User: The target is a radical SAM protein from unclassified Eubacteriales, possibly just one domain: MDNICKNYEKCPIYNETLKEMPSTASYYKKHFCEAGDEGCKKCKRYLVKDKAGKCPERLLPNDSREVDTIIKEHNL

The starting binder is an 88-residue minibinder: SKKKKKARLIKLLRRLVKKYMRAIRKAAKKGDKKGVKKIADAAAEAIQDAIEENEDVADDEEVIQFFFEFLQEIHDIILAALKKKDDD

Folding the sequences together gives this model.
């Protein structure tokens, strides 16, 4: 399953914890989670987990901060 | 032309965002937490529908970035929905 982000199992975006906002969740899935390697590598959740080994539960895929800034601000 | 189609789509999306953000702020002033989330998601749906109706430019980087900017604008609303608690 090369088109789905390898971190999908526990990702709140992929696992529809946004039940109240299904159209928003669908957009995140389409452009990040299910967009192959290129889409996954644009996702801040993916990049932060890749570099720091963990990712804040409330981090959005389209966060505008740099990865290193996110890591620092969240004490990862 | 794709350049003209893109400009028209961006203009429509700006109009949609302005309309929905006004309604979101009005619901927020009333303390209507459920309404704020529903209106924000309705905006996301309307923007996606408009983009999909314009397939020629749907994958354009500026169009996609516009929607990401909208998502950033409703960032706190999205975060509130991620808390998994919906006691209403």
């Amino acid at each position: 399953m090369d088109n789905i982000c390898k971190n999908y199992e526990k990702c709140p975006i992929y696992n529809e914890t946004l039940k109240e906002m299904p159209s928003t969740a669908s957009y995140y899935k389409k452009h990040f989670c299910e967009a192959g390697d290129e889409g996954c590598k644009k996702c801040k959740r993916y990049l932060v987990k890749d570099k720091a080994g963990k990712c804040p539960e409330r981090l959005l895929p389209n966060d505008s901060r740099e990865v290193d800034t996110i890591i620092k601000e969240h004490n990862l | 032309s794709k350049k003209k189609k893109k400009a028209r789509l961006i203009k429509l999306l700006r109009r949609l965002v302005k309309k929905y953000m006004r309604a979101i702020r009005k619901a927020a002033k009333k303390g209507d937490k459920k309404g704020v989330k529903k209106i924000a998601d309705a905006a996301a749906e309307a923007i996606q529908d408009a983009i999909e109706e314009n397939e020629d430019v749907a994958d354009d980087e500026e169009v996609i970035q516009f929607f990401f900017e909208f998502l950033q604008e409703i960032h706190d609303i999205i975060l509130a929905a991620l808390k998994k608690k919906d006691d209403d």

Where do they meet?

Reply: The binder's second and third helices cover a target surface that includes hydrophobic Leu18, Met21, Tyr27 and Leu60, polar Ser23, Thr24 and Asn62, and charged Glu20, Lys30, Arg58 and Asp63. All structures and binding effects here are predicted, not measured.

User: What happens with valine in place of the binder's Ala44 and lysine in place of Gln72?

Reply: The design ranks better and becomes the running best. The contacts don't show why: Val44 touches the target's Ser23 and Thr24 more lightly than alanine does, and position 72 only grazes the target either way.

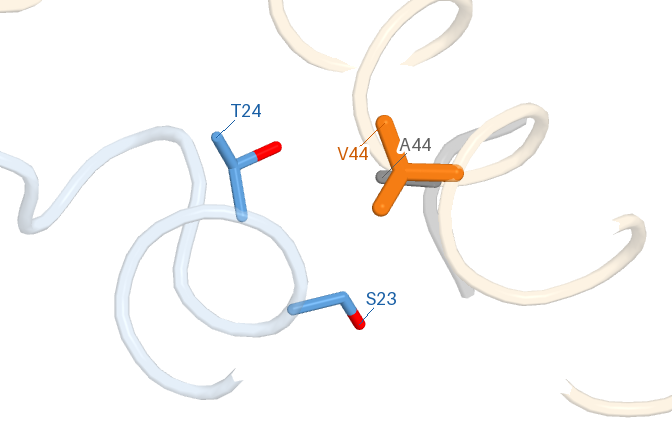
Valine in place of Ala44 by the target's Ser23 and Thr24, with old side chains gray, new ones orange and target residues blue. Each close-up shows one of several predicted models, with close polar atoms joined by dashes; the description keeps to bonds found in a majority of the models.

User: Arginine in place of Lys37, and asparagine in place of Gln48?

Reply: The pair is predicted to be neutral, so the running best stays. Arginine preserves the salt bridge to the target's Glu20, while the shorter Asn48 loses contact with the target's Tyr27 at no apparent net cost.

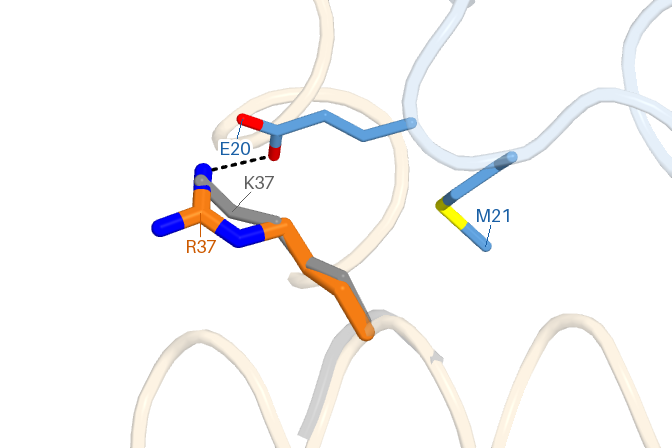
Arginine in place of Lys37, near the target's Glu20 and Met21.

User: Valine in place of Ile64, leucine in place of Phe68 and methionine in place of Leu71?

Reply: This is a better predicted binder and the new running best. Flexible Met71 lies against the target's Tyr27, as leucine does, Leu68 makes only glancing contacts, and position 64 has no lasting contact. No single change clearly explains the gain.

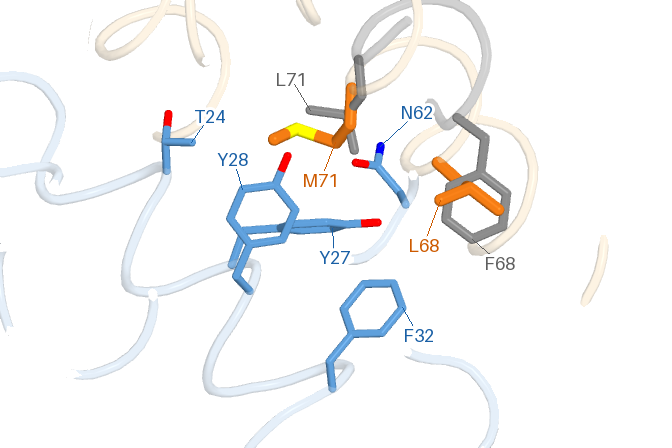
Methionine in place of Leu71 and leucine in place of Phe68, near the target's Tyr27, Phe32 and Asn62.

User: Alanine in place of Gln48, and glutamate in place of Ile78?

Reply: The design ranks far worse and is dropped. Ile78 nestles among the target's Leu18, Met21, Thr24, Tyr28 and Leu60, whereas glutamate only brushes Met21, and the binder shifts. A charge probably suits this greasy patch badly; Gln48 has little contact to lose.

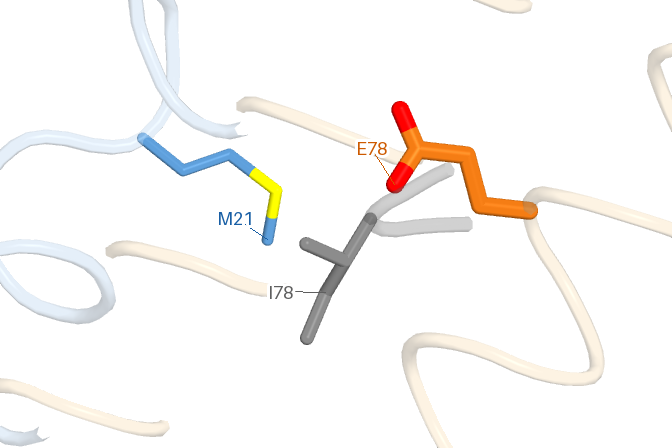
Glutamate in place of Ile78 near the target's Met21, with the old binder overlaid on the new pose.

User: Asparagine in place of Phe67, and isoleucine in place of Leu79?

Reply: Together they are predicted to be advantageous, giving a new running best. Ile79 keeps the hydrophobic contact with the target's Leu60, though a backbone hydrogen bond to Arg58 goes. Asn67 largely leaves the target's Tyr27, which the binder's Gln48 now touches, and Met71 gains a backbone hydrogen bond to the target's Asn62. The benefit may come from this resettling.

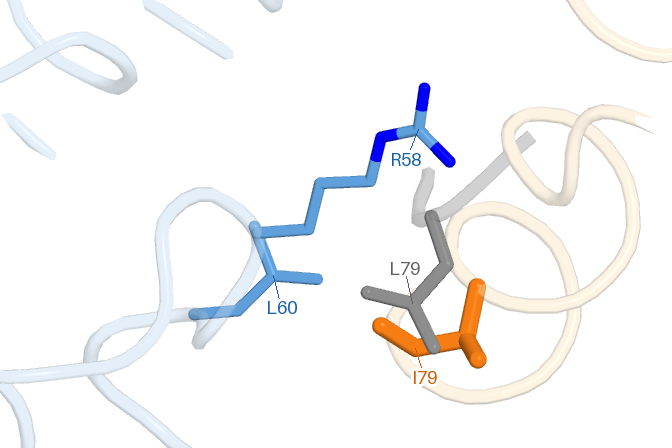
Isoleucine in place of Leu79, by the target's Arg58 and Leu60.

User: Arginine in place of Lys34, lysine in place of Glu45 and arginine in place of Lys83?

Reply: A weaker binder is expected, so these are left behind. Position 34 is off the interface, 45 skims the target's Ser23 either way, and 83 loses a faint contact with the target's Arg58. Such small differences leave the decline unexplained.

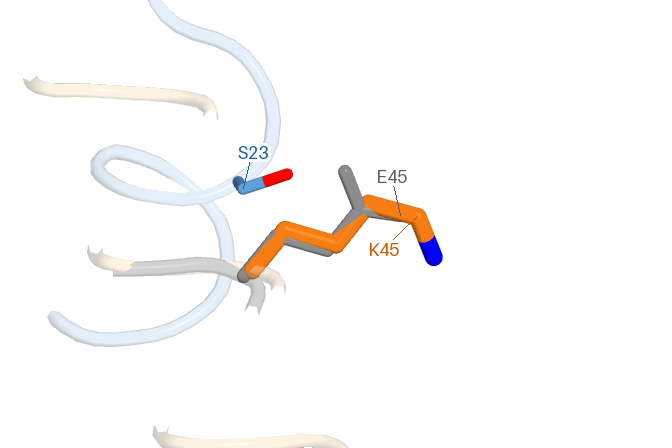
Lysine in place of Glu45, near the target's Ser23.

User: Glutamate in place of Lys37, and phenylalanine in place of His75?

Reply: This is predicted to be severely damaging, and the running best stands. Glu37 turns the salt bridge with the target's Glu20 into a meeting of like charges. His75 hydrogen-bonds to the target's Asp63; phenylalanine cannot, and moves toward Thr24, Tyr27 and Tyr28. Either loss could matter.

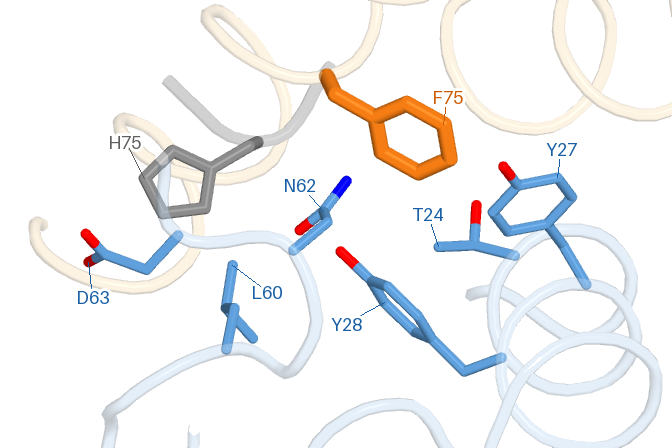
Phenylalanine in place of His75, amid the target's Thr24, Tyr27, Tyr28, Leu60, Asn62 and Asp63.

User: Alanine in place of Val44, and lysine in place of Glu45?

Reply: That design ranks far worse and is discarded. Alanine still meets the target's Ser23 and Thr24, but the binder shifts and its Glu52 loses a salt bridge to the target's Lys30. Valine's bulk may steady the helix, although Lys45 could share the blame.

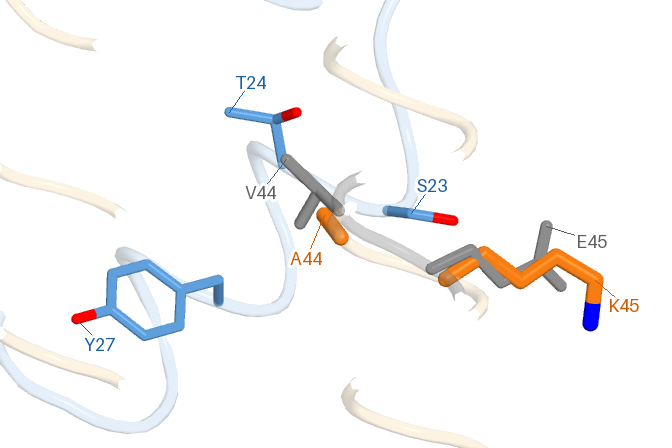
Alanine in place of Val44 and lysine in place of Glu45, near the target's Ser23, Thr24 and Tyr27.

User: Lysine in place of Ile10, and phenylalanine in place of His75?

Reply: The result is a much poorer predicted binder, also dropped. Phe75 gives up the target's Asp63 and Leu60 for Tyr27 and Tyr28. Position 10, in the first helix, is away from the target, but a charge there might disturb the binder's fold.

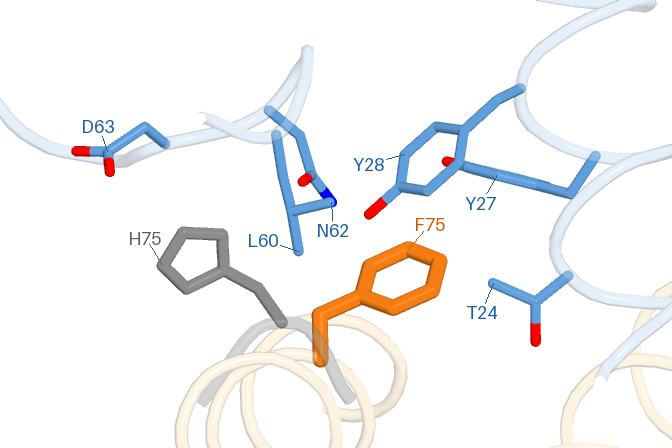
Phenylalanine in place of His75, with the target's Tyr27, Tyr28, Leu60, Asn62 and Asp63.

User: Glutamate in place of Lys37, glycine in place of Ala43 and phenylalanine in place of His75?

Reply: These are predicted to be strongly deleterious and aren't kept. The links to the target's Glu20 and Asp63 both vanish, and the binder moves, bringing Phe75 against the target's Thr17, Leu18 and Leu60. Gly43 makes no stable target contact but may loosen its helix.

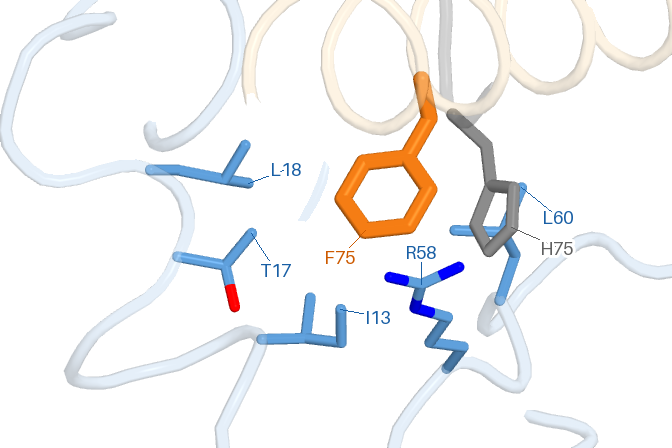
Phenylalanine in place of His75 by the target's Thr17, Leu18 and Leu60, with the old binder overlaid on the new pose.

User: Aspartate in place of Glu52, threonine in place of Ile78 and proline in place of Ile79?

Reply: The design ranks far below the running best, which stays. Asp52 retains the salt bridge to the target's Lys30, but positions 78 and 79 lose their hold on the target's Leu18, Met21 and Leu60. That is the likelier cause: threonine is smaller and more polar, and proline disrupts helices.

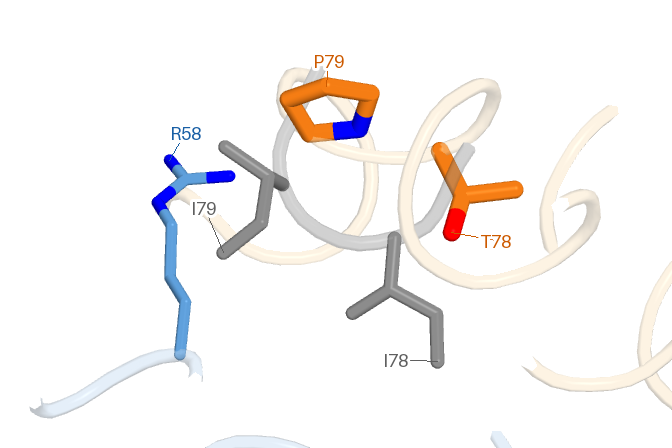
Threonine in place of Ile78 and proline in place of Ile79 near the target's Arg58, with the old binder overlaid on the new pose.

User: Glutamate in place of Lys37, and lysine in place of Glu45?

Reply: This design is expected to be a much weaker binder and is set aside. Glu37 faces the target's negative Glu20, and the binder's His75 loses its hydrogen bond to the target's Asp63. Repulsion is plausible, but Lys45 again clouds the attribution.

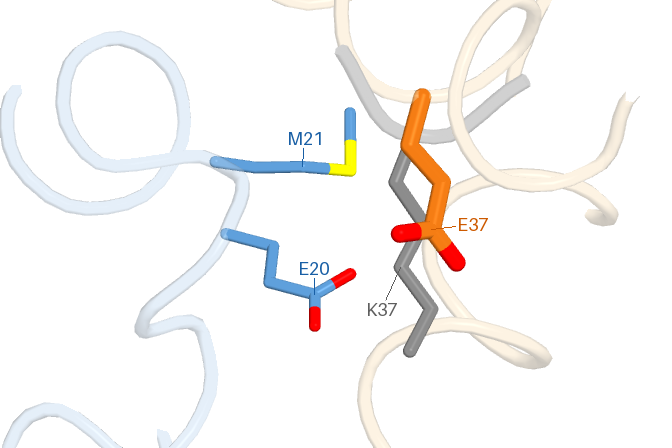
Glutamate in place of Lys37, by the target's Glu20 and Met21.

User: Phenylalanine in place of His75, and glutamate in place of Leu82?

Reply: It ranks far worse and isn't carried forward. Glu82 trades packing against the target's Thr17 for a salt bridge to Arg58, but the binder shifts and Phe75 lacks the bond to the target's Asp63. The new charge pair apparently cannot compensate.

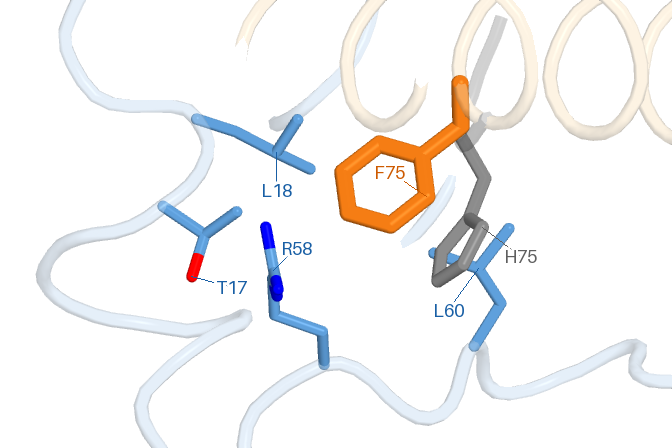
Phenylalanine in place of His75 near the target's Thr17, Leu18 and Leu60, with the old binder overlaid on the new pose.

User: Glutamate in place of Asp41, and arginine in place of Leu82?

Reply: The pair is predicted to be highly damaging and is dropped. Asp41 hydrogen-bonds to the backbone of the target's Ser23 and Thr24, and to Thr24's side chain. Glutamate, equally charged but longer, loses these bonds as the binder shifts, suggesting that reach matters. Arg82 also loses leucine's contacts with the target's Thr17 and Arg58.

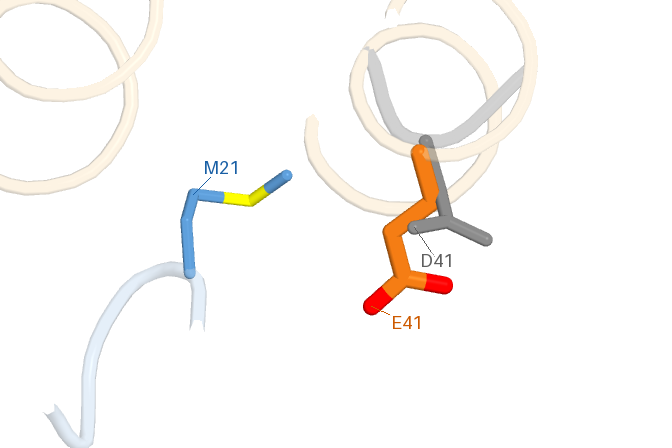
Glutamate in place of Asp41 near the target's Met21, with the old binder overlaid on the new pose.

User: Valine in place of Asp41, serine in place of Glu45 and methionine in place of Ile79?

Reply: This ranks far worse, leaving the running best unchanged. No reliable binding arrangement emerges, so new contacts can't be read. Valine's inability to make aspartate's hydrogen bonds is a reasonable suspect.

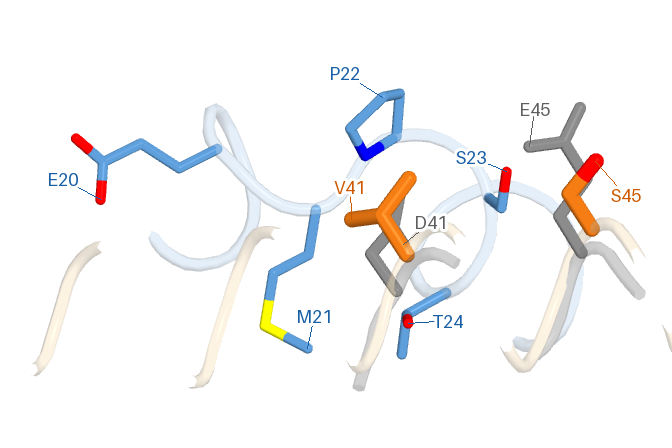
Valine in place of Asp41 and serine in place of Glu45, overlaid on the earlier pose beside the target's Glu20 through Thr24.

User: Methionine in place of Asp41, and isoleucine in place of Lys84?

Reply: They give a far poorer predicted binder, which is discarded. Ile84 removes a like charge beside the target's Arg58, but Met41 finds no lasting contact and the binder docks differently, probably for want of aspartate's anchoring bonds.

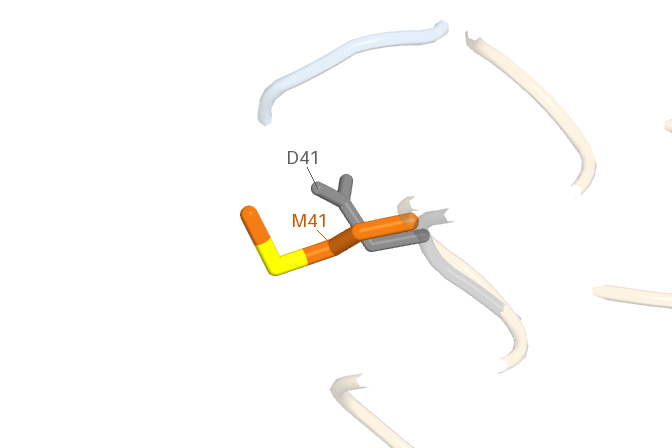
Methionine in place of Asp41, with the old binder overlaid on the new pose and no target residue near enough to draw.

User: Arginine in place of Lys34, isoleucine in place of Lys37 and glutamine in place of Val44?

Reply: The combination is predicted to be strongly deleterious and isn't kept. Arg34 stays off the interface. Ile37 touches the target's Glu20 but cannot form a salt bridge, and the longer Gln44 still meets the target's Ser23 and Thr24. Either might cause the accompanying shift, which breaks the salt bridge to the target's Lys30.

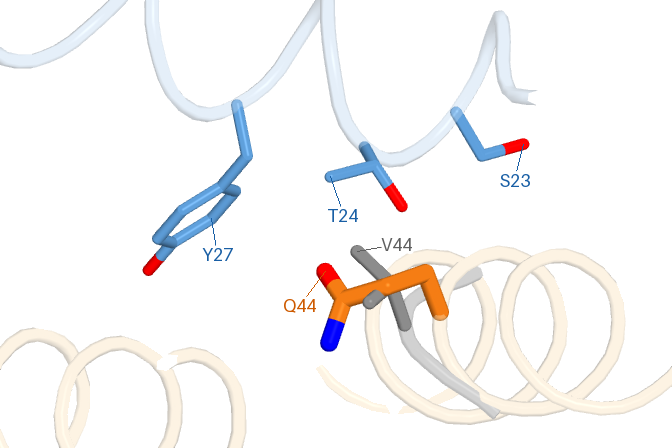
Glutamine in place of Val44, by the target's Ser23, Thr24 and Tyr27.

User: Leucine in place of Asp41, and tyrosine in place of His75?

Reply: Much weaker binding is expected, so the running best holds. Leu41 loses the hydrogen bonds to the target's Ser23 and Thr24. Despite its hydroxyl, Tyr75 makes no bond to the target's Asp63, resting on Leu18 and Leu60 as the binder shifts.

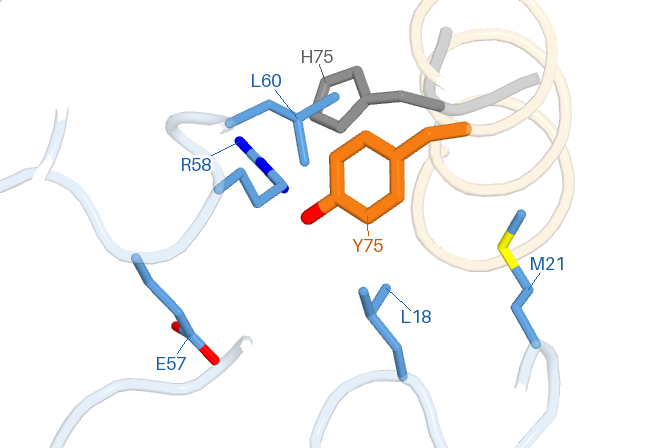
Tyrosine in place of His75 by the target's Leu18 and Leu60, with the old binder overlaid on the new pose.

User: Which design is best overall?

Reply: The one carrying Val44, Val64, Asn67, Leu68, Met71, Lys72 and Ile79. It ranks far better than the start and has a confidently predicted interface: SKKKKKARLIKLLRRLVKKYMRAIRKAAKKGDKKGVKKIADAAVEAIQDAIEENEDVADDEEVVQFNLEFMKEIHDIIIAALKKKDDD

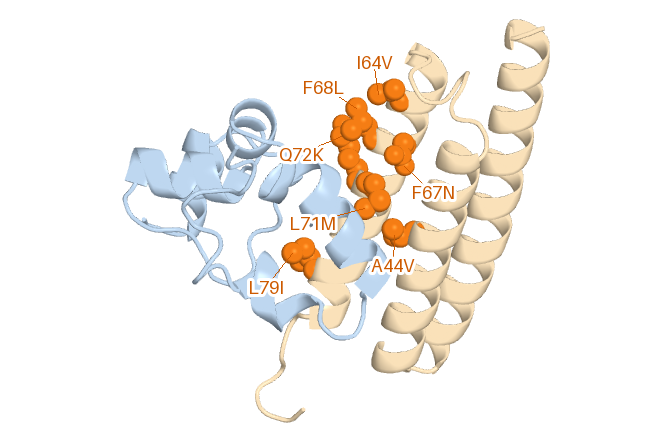
The final complex, with the target pale blue, the binder pale orange and changed side chains as orange spheres.

User: What does this target want from a binder?

Reply: Changes come in groups, so individual roles are inferred. On the second helix, the predictions favor aspartate at 41 to hydrogen-bond with the target's Ser23 and Thr24, compact valine at 44, a positive side chain at 37 for the target's Glu20, and an acid at 52 for its Lys30. On the third, they favor histidine at 75 for the target's Asp63, methionine at 71 against its Tyr27, and hydrophobic side chains at 78, 79 and 82 for the patch formed by its Thr17, Leu18, Met21 and Leu60.

They disfavor longer or nonpolar side chains at 41, glutamate or isoleucine at 37, lysine at 45, phenylalanine or tyrosine at 75, and charged or polar side chains or proline facing that hydrophobic patch.